Antibody mutations against a lipoyl-binding domain

The target is a bacterial lipoyl-binding domain-containing protein: MSGDGRVKAPIPGIVTQIFVQVGDAVTLGQPLLILEAMKMENQIRAPRDGTLASVNVSAGEGVTLGQLLVELA

The starting antibody Fv, numbered sequentially along each chain, is: VH: QVQLQQSGSEMARPGASVKLPCKASGDDFDDDDIHWVKQRHGHGPEWIGNIDTGTGTANYAEKFKNKVTLTVDRSSRTVYMHLSRLTSEDSAVYYCTRFDHNTGLDYWGQGTSLTVSS VL: DILMTQTPLSLPVSLGDQASISCRSSQNLIFSNGEILLEWYLQRPGQSPKLLIYKASNRASGVPDRFSGSGSGTDFTLKISRVEAEDLGIYYCFQTLQLPLTFGGGTKLEIK

Backbone model:
Amino acid sequence: MSGDGRVKAPIPGIVTQIFVQVGDAVTLGQPLLILEAMKMENQIRAPRDGTLASVNVSAGEGVTLGQLLVELA
Amino acid sequence: QVQLQQSGSEMARPGASVKLPCKASGDDFDDDDIHWVKQRHGHGPEWIGNIDTGTGTANYAEKFKNKVTLTVDRSSRTVYMHLSRLTSEDSAVYYCTRFDHNTGLDYWGQGTSLTVSS
Amino acid sequence: DILMTQTPLSLPVSLGDQASISCRSSQNLIFSNGEILLEWYLQRPGQSPKLLIYKASNRASGVPDRFSGSGSGTDFTLKISRVEAEDLGIYYCFQTLQLPLTFGGGTKLEIK
């Protein structure tokens, strides 16, 4: 069941900080990155336990609704 | 190609709850972004919220967050919109639609007509 | 919330006419990546809405080339070069820059 590891932007915003890199082990609810929208910081959290398979964004990058941010293996 | 199947008509009494299905057919259900839109007769559409069918993550417009809950049943490939504490103002057509992050709301269900009456 | 204002509310035409529909947003719809987060939808009588234009100027798959979108910032236009019967209905603009996502109030394209 791999579709639940594709973490997408829930709102448009700017990625301001990324806490993880490929290969990191993460747990359910662990903060992965900060997405700033409307001057508010939104923590994007792991939807399950897993290992980071990819980081598809960079700090400073603008993302639109539904854009892929990271993938868990 | 995604197809979204909705029930045609639903009837409910004031104060009750209803659960509106949106059944997806197509390849990418496990990674879809399903949005819901309300349209009262004679009015324009109004965005309610969305749900990611892979992660179960949902967003709601502020005016609907205490009225609506979105859920996904992956085994039946169905998204549900739960409406609670119904009033006559909830009488409307409700559309489910798929959002593609590059192109927008590209596939729409046929809509469910909800009538709330005593 | 981003307010989307459409003009005119009703646009009577003859078949074969050119039609032009305006949408104005209360906020700039150019996102930080340069994309314009504005879409156009047609709702024919008794039907669900249908995507016509995305990112202000791109036609969705299967949409005839008589439809064109233009504009940037806060001012947008949908043009239909030669109106056909299947083009009649209500046109909505829609923004995806900011939650809640919002539609315009609609422009009804109808026969004179």

All structures and binding outcomes here are computed predictions, not measurements.

Problem 1. Antibody residues carry H: (heavy chain) or L: (light chain), and target residues have no prefix. H:H35, in CDR-H1, only grazes L65. What does the mutation H:H35→S do?

Solution. It underperforms the starting design in silico, so that design remains the reference, the best so far. Serine makes no stable target contact. Histidine's bulk may help support the surrounding loops.

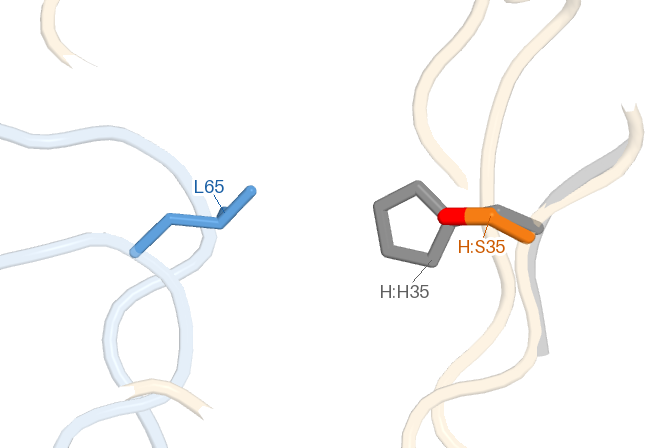
H:H35→S near L65, with the old side chain gray, the new one orange and target residues blue. Only one of the repeated predictions is pictured each time, with dashes for its possible hydrogen bonds; a bond that most other predictions lack is treated as absent in the text.

Problem 2. H:D31, in CDR-H1, rests against R6 and forms salt bridges with R6 and K8. How does the charge reversal H:D31→K fare?

Solution. It outperforms the reference in silico and replaces it. Lysine still lies against R6 despite their like charges, hydrogen-bonds to the M1 backbone, and uses its own backbone to bond to K8. H:D30 gains packing and a hydrogen bond with the G3 backbone, while H:D52 loses its salt bridge to K8. The new bonds to the target's N-terminal stretch may outweigh the lost charge pairs.

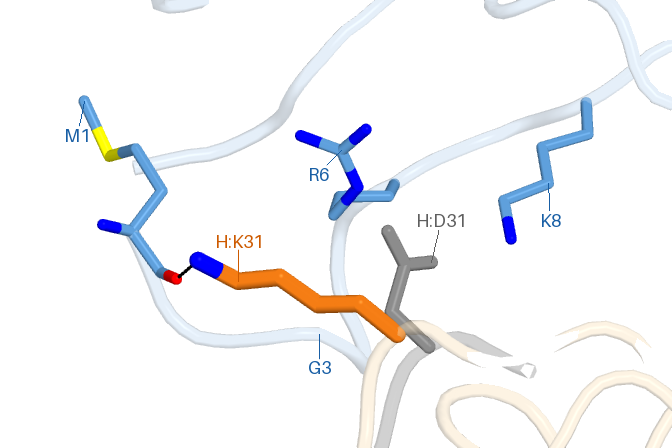
H:D31→K beside target M1, G3, R6 and K8.

Problem 3. H:D33 in CDR-H1 brushes K8 and G66. In CDR-H2, H:D52 brushes R6 and K8, and H:T55 rests on D4 and P47. What follows from combining H:D33→E, H:D52→E and H:T55→R?

Solution. The trio underperforms badly in silico and is dropped. H:E33 remains peripheral, H:E52 packs against K8, and H:R55 keeps threonine's partners. The hydrogen bonds from H:K31 to M1 and H:N59 to P10 vanish. Three longer side chains may crowd the interface, though none can be blamed individually.

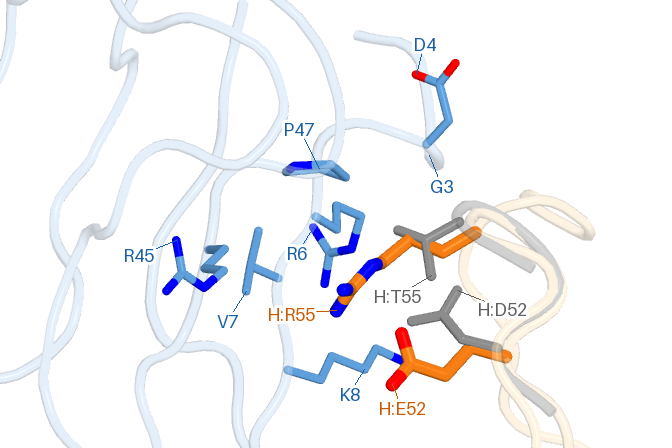
H:T55→R and H:D52→E near target D4, R6, K8 and P47.

Problem 4. L:S32, in CDR-L1, lightly touches I14 and G62. What happens with L:S32→H?

Solution. The variant ties with the reference in silico and is not kept. Histidine settles against I14, but this contact apparently adds little.

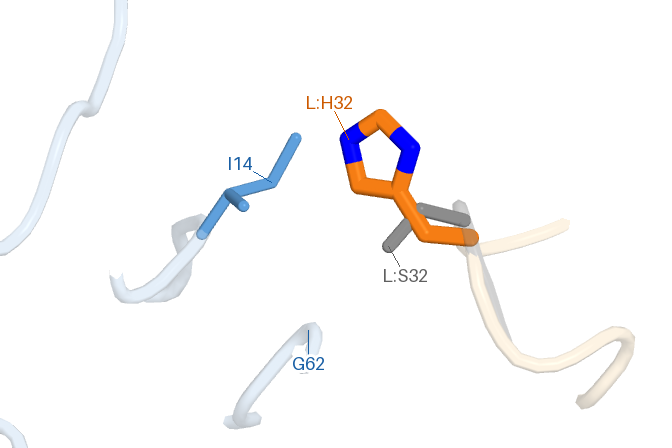
L:S32→H beside target I14 and G62.

Problem 5. H:T55 sits against D4 and P47. What is the effect of H:T55→I, which removes its hydroxyl group?

Solution. Isoleucine outperforms threonine in silico and joins the reference. It touches the same two residues, while H:D33 and H:D52 both gain salt bridges to K8. A branched, nonpolar side chain may suit the proline ring and seat the loops so that both aspartates reach the lysine.

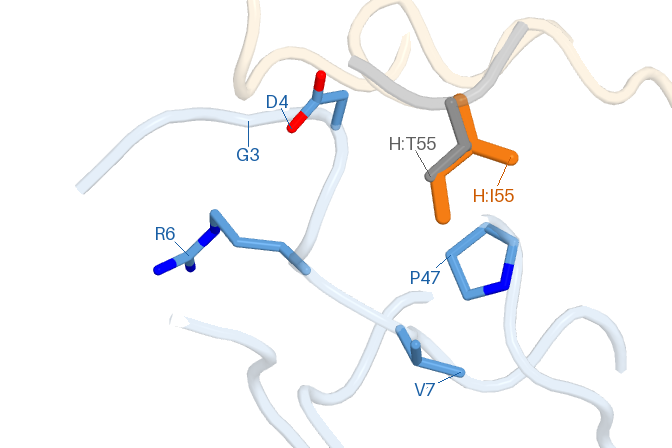
H:T55→I near target D4 and P47.

Problem 6. L:L101, in CDR-L3, meets L65, leucine against leucine. How does the aromatic replacement L:L101→F compare?

Solution. In silico it underperforms by a wide margin, so leucine stays. Phenylalanine still contacts L65, now joined by L:L99, but the H:K31 bond to M1 and the H:D33 bridge to K8 are lost. The larger ring may shift the target against the heavy chain.

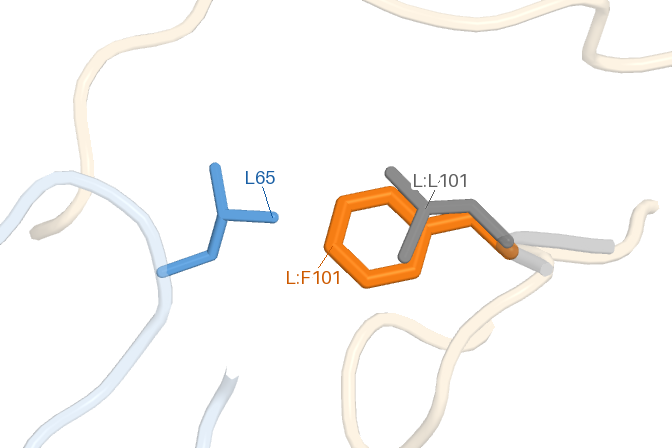
L:L101→F beside target L65.

Problem 7. In the current reference, L:S32 rests against I14. What does L:S32→L change?

Solution. Performance in silico is about the same, and serine stays. Leucine also meets I14, which suggests that extra hydrophobic surface matters little here.

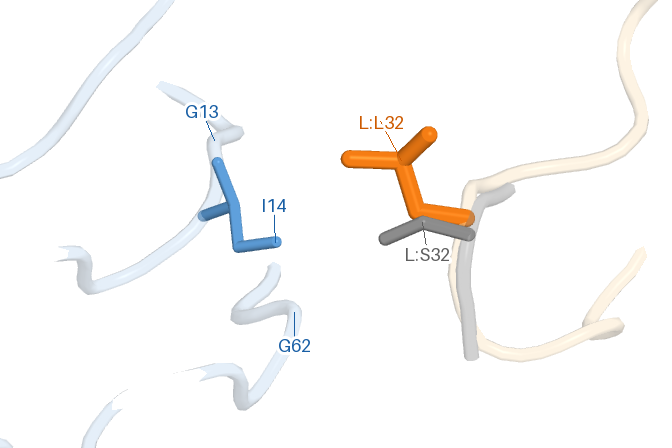
L:S32→L near target G13, I14 and G62.

Problem 8. H:N59 in CDR-H2 hydrogen-bonds to the P10 backbone, L:S32 contacts I14, and L:L97 in CDR-L3 grazes P12. How do H:N59→V, L:S32→H and L:L97→D fare together?

Solution. This set outperforms the reference in silico, and all three mutations carry forward. Valine gives up the hydrogen bond and only skims P10, histidine lies against I14, and aspartate hardly reaches P12. Nearby, L:L99 gains packing with P12, perhaps reflecting a closer fit of CDR-L3. No single mutation can take the credit, and L:S32→H alone is neutral in round 4.

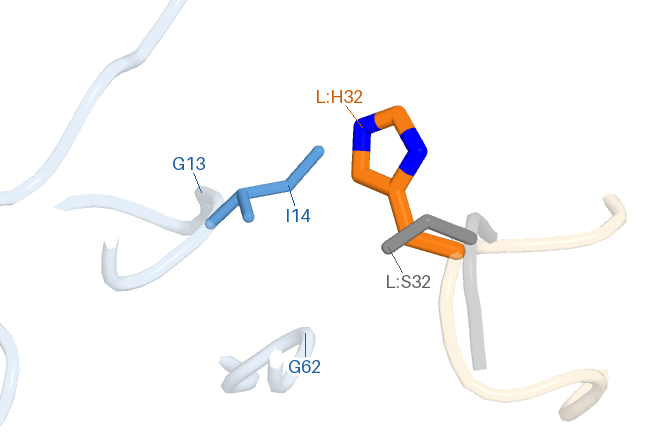
L:S32→H near target G13, I14 and G62.

Problem 9. L:L37, in CDR-L1, leans on T64. What comes of L:L37→M?

Solution. The two designs are roughly level in silico, so the reference stands. Methionine keeps the T64 contact, probably because it is similarly sized and also nonpolar.

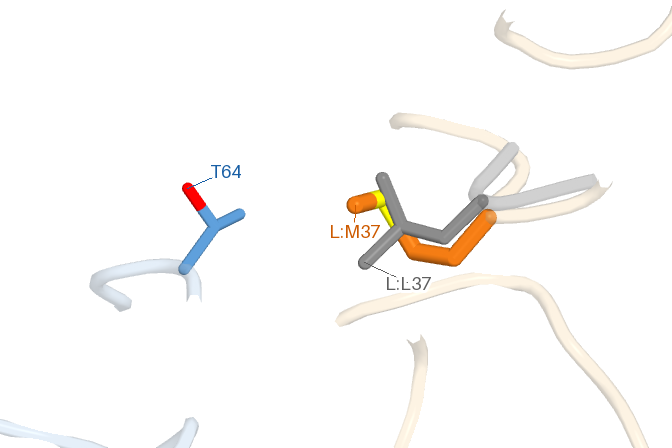
L:L37→M beside target T64.

Problem 10. H:D52 forms a salt bridge with K8. What does H:D52→Y do?

Solution. Tyrosine underperforms severely in silico and is discarded. The complex cannot be modelled reliably, so its contacts are unknown. Losing the charge and adding a large ring beside K8 are both plausible causes.

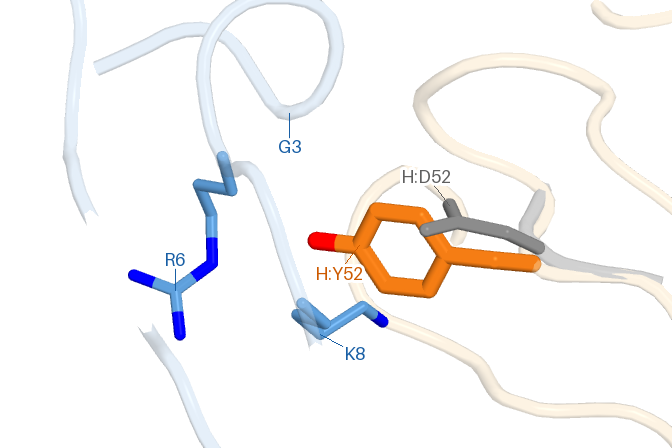
H:D52→Y laid onto the reference's pose, near target G3, R6 and K8.

Problem 11. H:N50, in CDR-H2, has only a glancing contact with L65. How does H:N50→F perform?

Solution. It about matches the reference in silico and is not adopted. The ring packs against both P10 and L65, and the contacts do not explain why this brings no gain.

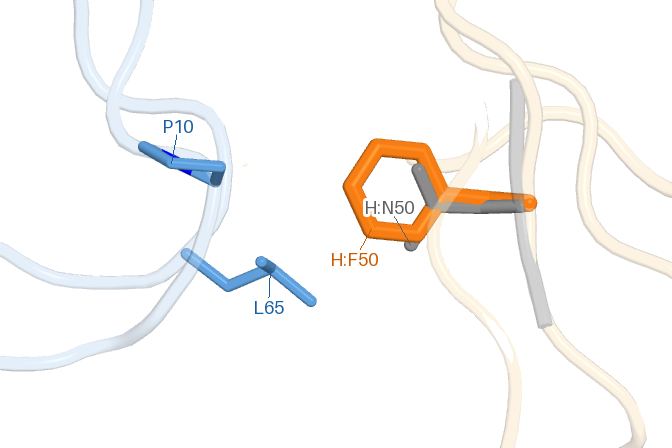
H:N50→F beside target P10 and L65.

Problem 12. H:G54, in CDR-H2, lies just within reach of G3 and D4. What happens when H:G54→L adds a side chain?

Solution. The variant greatly underperforms in silico, and glycine stays. Leucine contacts G3, D4 and R6, but three polar links disappear: H:D30 to G3, H:K31 to M1 and H:D52 to K8. Its bulk probably displaces the target's N-terminal stretch, or the loop may need glycine's flexibility.

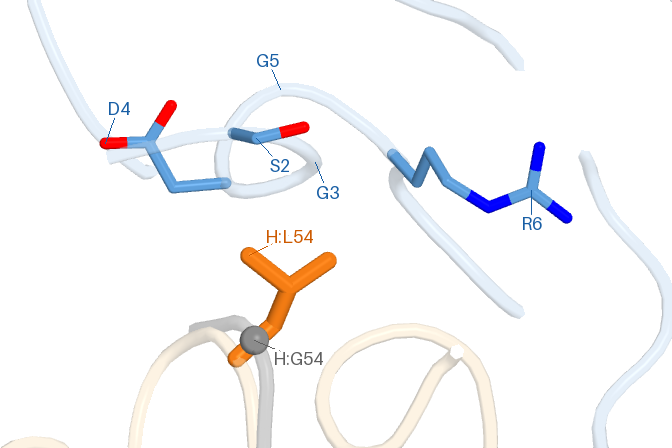
H:G54→L near target G3, D4 and R6.

Problem 13. H:D30 in CDR-H1 touches G3 and hydrogen-bonds to its backbone, while H:N50 skims L65 and H:V59 skims P10. What results from H:D30→N, H:N50→D and H:V59→L?

Solution. Together they underperform in silico and are set aside. H:N30 only brushes M1 and G3, H:D50 has no lasting contact, and H:L59 grazes P10 and I11. H:K31 loses its M1 bond and sits close to the positive R6. A looser hold on the N-terminus may be the cause, though the three effects cannot be separated.

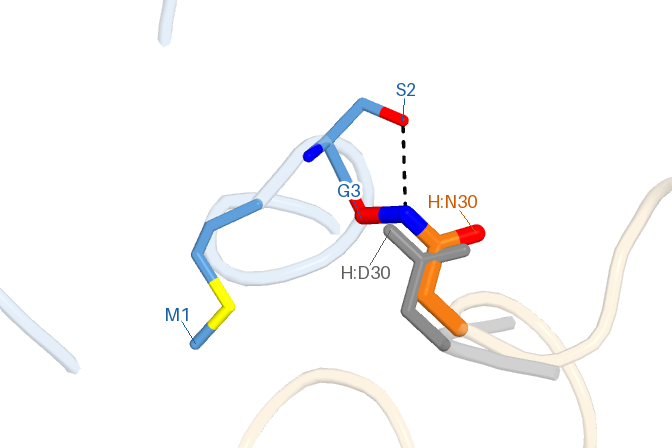
H:D30→N beside target M1, S2 and G3.

Problem 14. H:I55 contacts D4 and P47. L:F31 in CDR-L1 covers P12, G13, G62, V63 and T64, and L:L99 meets I11 and P12. How do H:I55→K, L:F31→H and L:L99→M fare?

Solution. The combination underperforms in silico, leaving the reference unchanged. Lysine keeps isoleucine's partners, histidine loses T64 but hydrogen-bonds to the V63 backbone, and methionine adds L65. L:H32 and L:N33 reach G62, while H:K31 loses its M1 bond. Making two nonpolar side chains polar may cost more than the added contacts return, but neither change is tested alone.

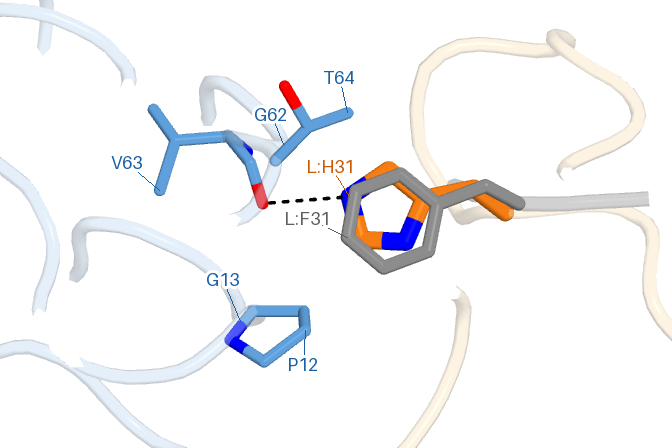
L:F31→H near target P12, G13, G62, V63 and T64.

Problem 15. H:K31 engages M1, R6 and K8, H:F99 in CDR-H3 lies against L65, and L:H32 meets I14. What do H:K31→E, H:F99→V and L:H32→M produce?

Solution. They underperform heavily in silico and are rejected. No dependable model of the complex emerges. Since L:32 tolerates other substitutions, the charge reversal or the smaller side chain facing L65 is the likelier cause, though this round isolates neither.

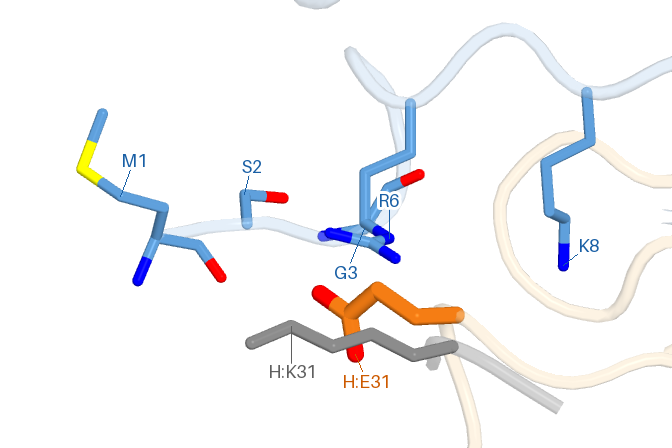
H:K31→E laid onto the reference's pose, near target M1, R6 and K8.

The best design is the reference from round 8, which far outperforms the start in silico. It carries H:D31→K, H:T55→I, H:N59→V, L:S32→H and L:L97→D.

Its sequence is: VH: QVQLQQSGSEMARPGASVKLPCKASGDDFDKDDIHWVKQRHGHGPEWIGNIDTGIGTAVYAEKFKNKVTLTVDRSSRTVYMHLSRLTSEDSAVYYCTRFDHNTGLDYWGQGTSLTVSS VL: DILMTQTPLSLPVSLGDQASISCRSSQNLIFHNGEILLEWYLQRPGQSPKLLIYKASNRASGVPDRFSGSGSGTDFTLKISRVEAEDLGIYYCFQTDQLPLTFGGGTKLEIK

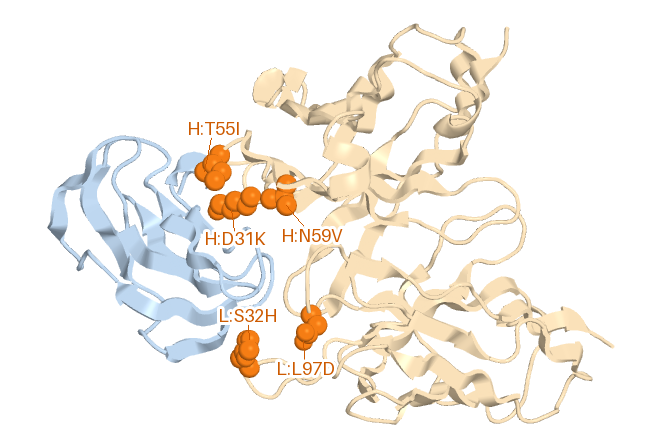
The whole final complex, with the target pale blue, the antibody pale orange and side chains that differ from the start as orange spheres.

The predictions favor a binder that meets the target's N-terminal stretch with polar groups. H:D30 and H:K31 hydrogen-bond to the backbone at G3 and M1, and the short acidic side chains of H:D33 and H:D52 pair with K8. Beside them, the preferred residues are glycine at H:54 and a nonpolar isoleucine at H:55, against D4 and P47.

Elsewhere they favor mostly hydrophobic side chains of matching size: H:F99 and L:L101 around L65, L:L99 on I11 and P12, L:F31 across P12, G13 and G62 to T64, and leucine or methionine at L:37. H:H101, never varied, adds a hydrogen bond to T64 and contacts G66 and Q67. L:32 is permissive, and H:V59, L:H32 and L:D97 are supported only as a set.

The changes to avoid are added bulk at H:52, H:54 or L:101, and new contacts gained at the expense of the polar links to M1, G3 and K8, whose loss repeatedly accompanies poorer predicted binding.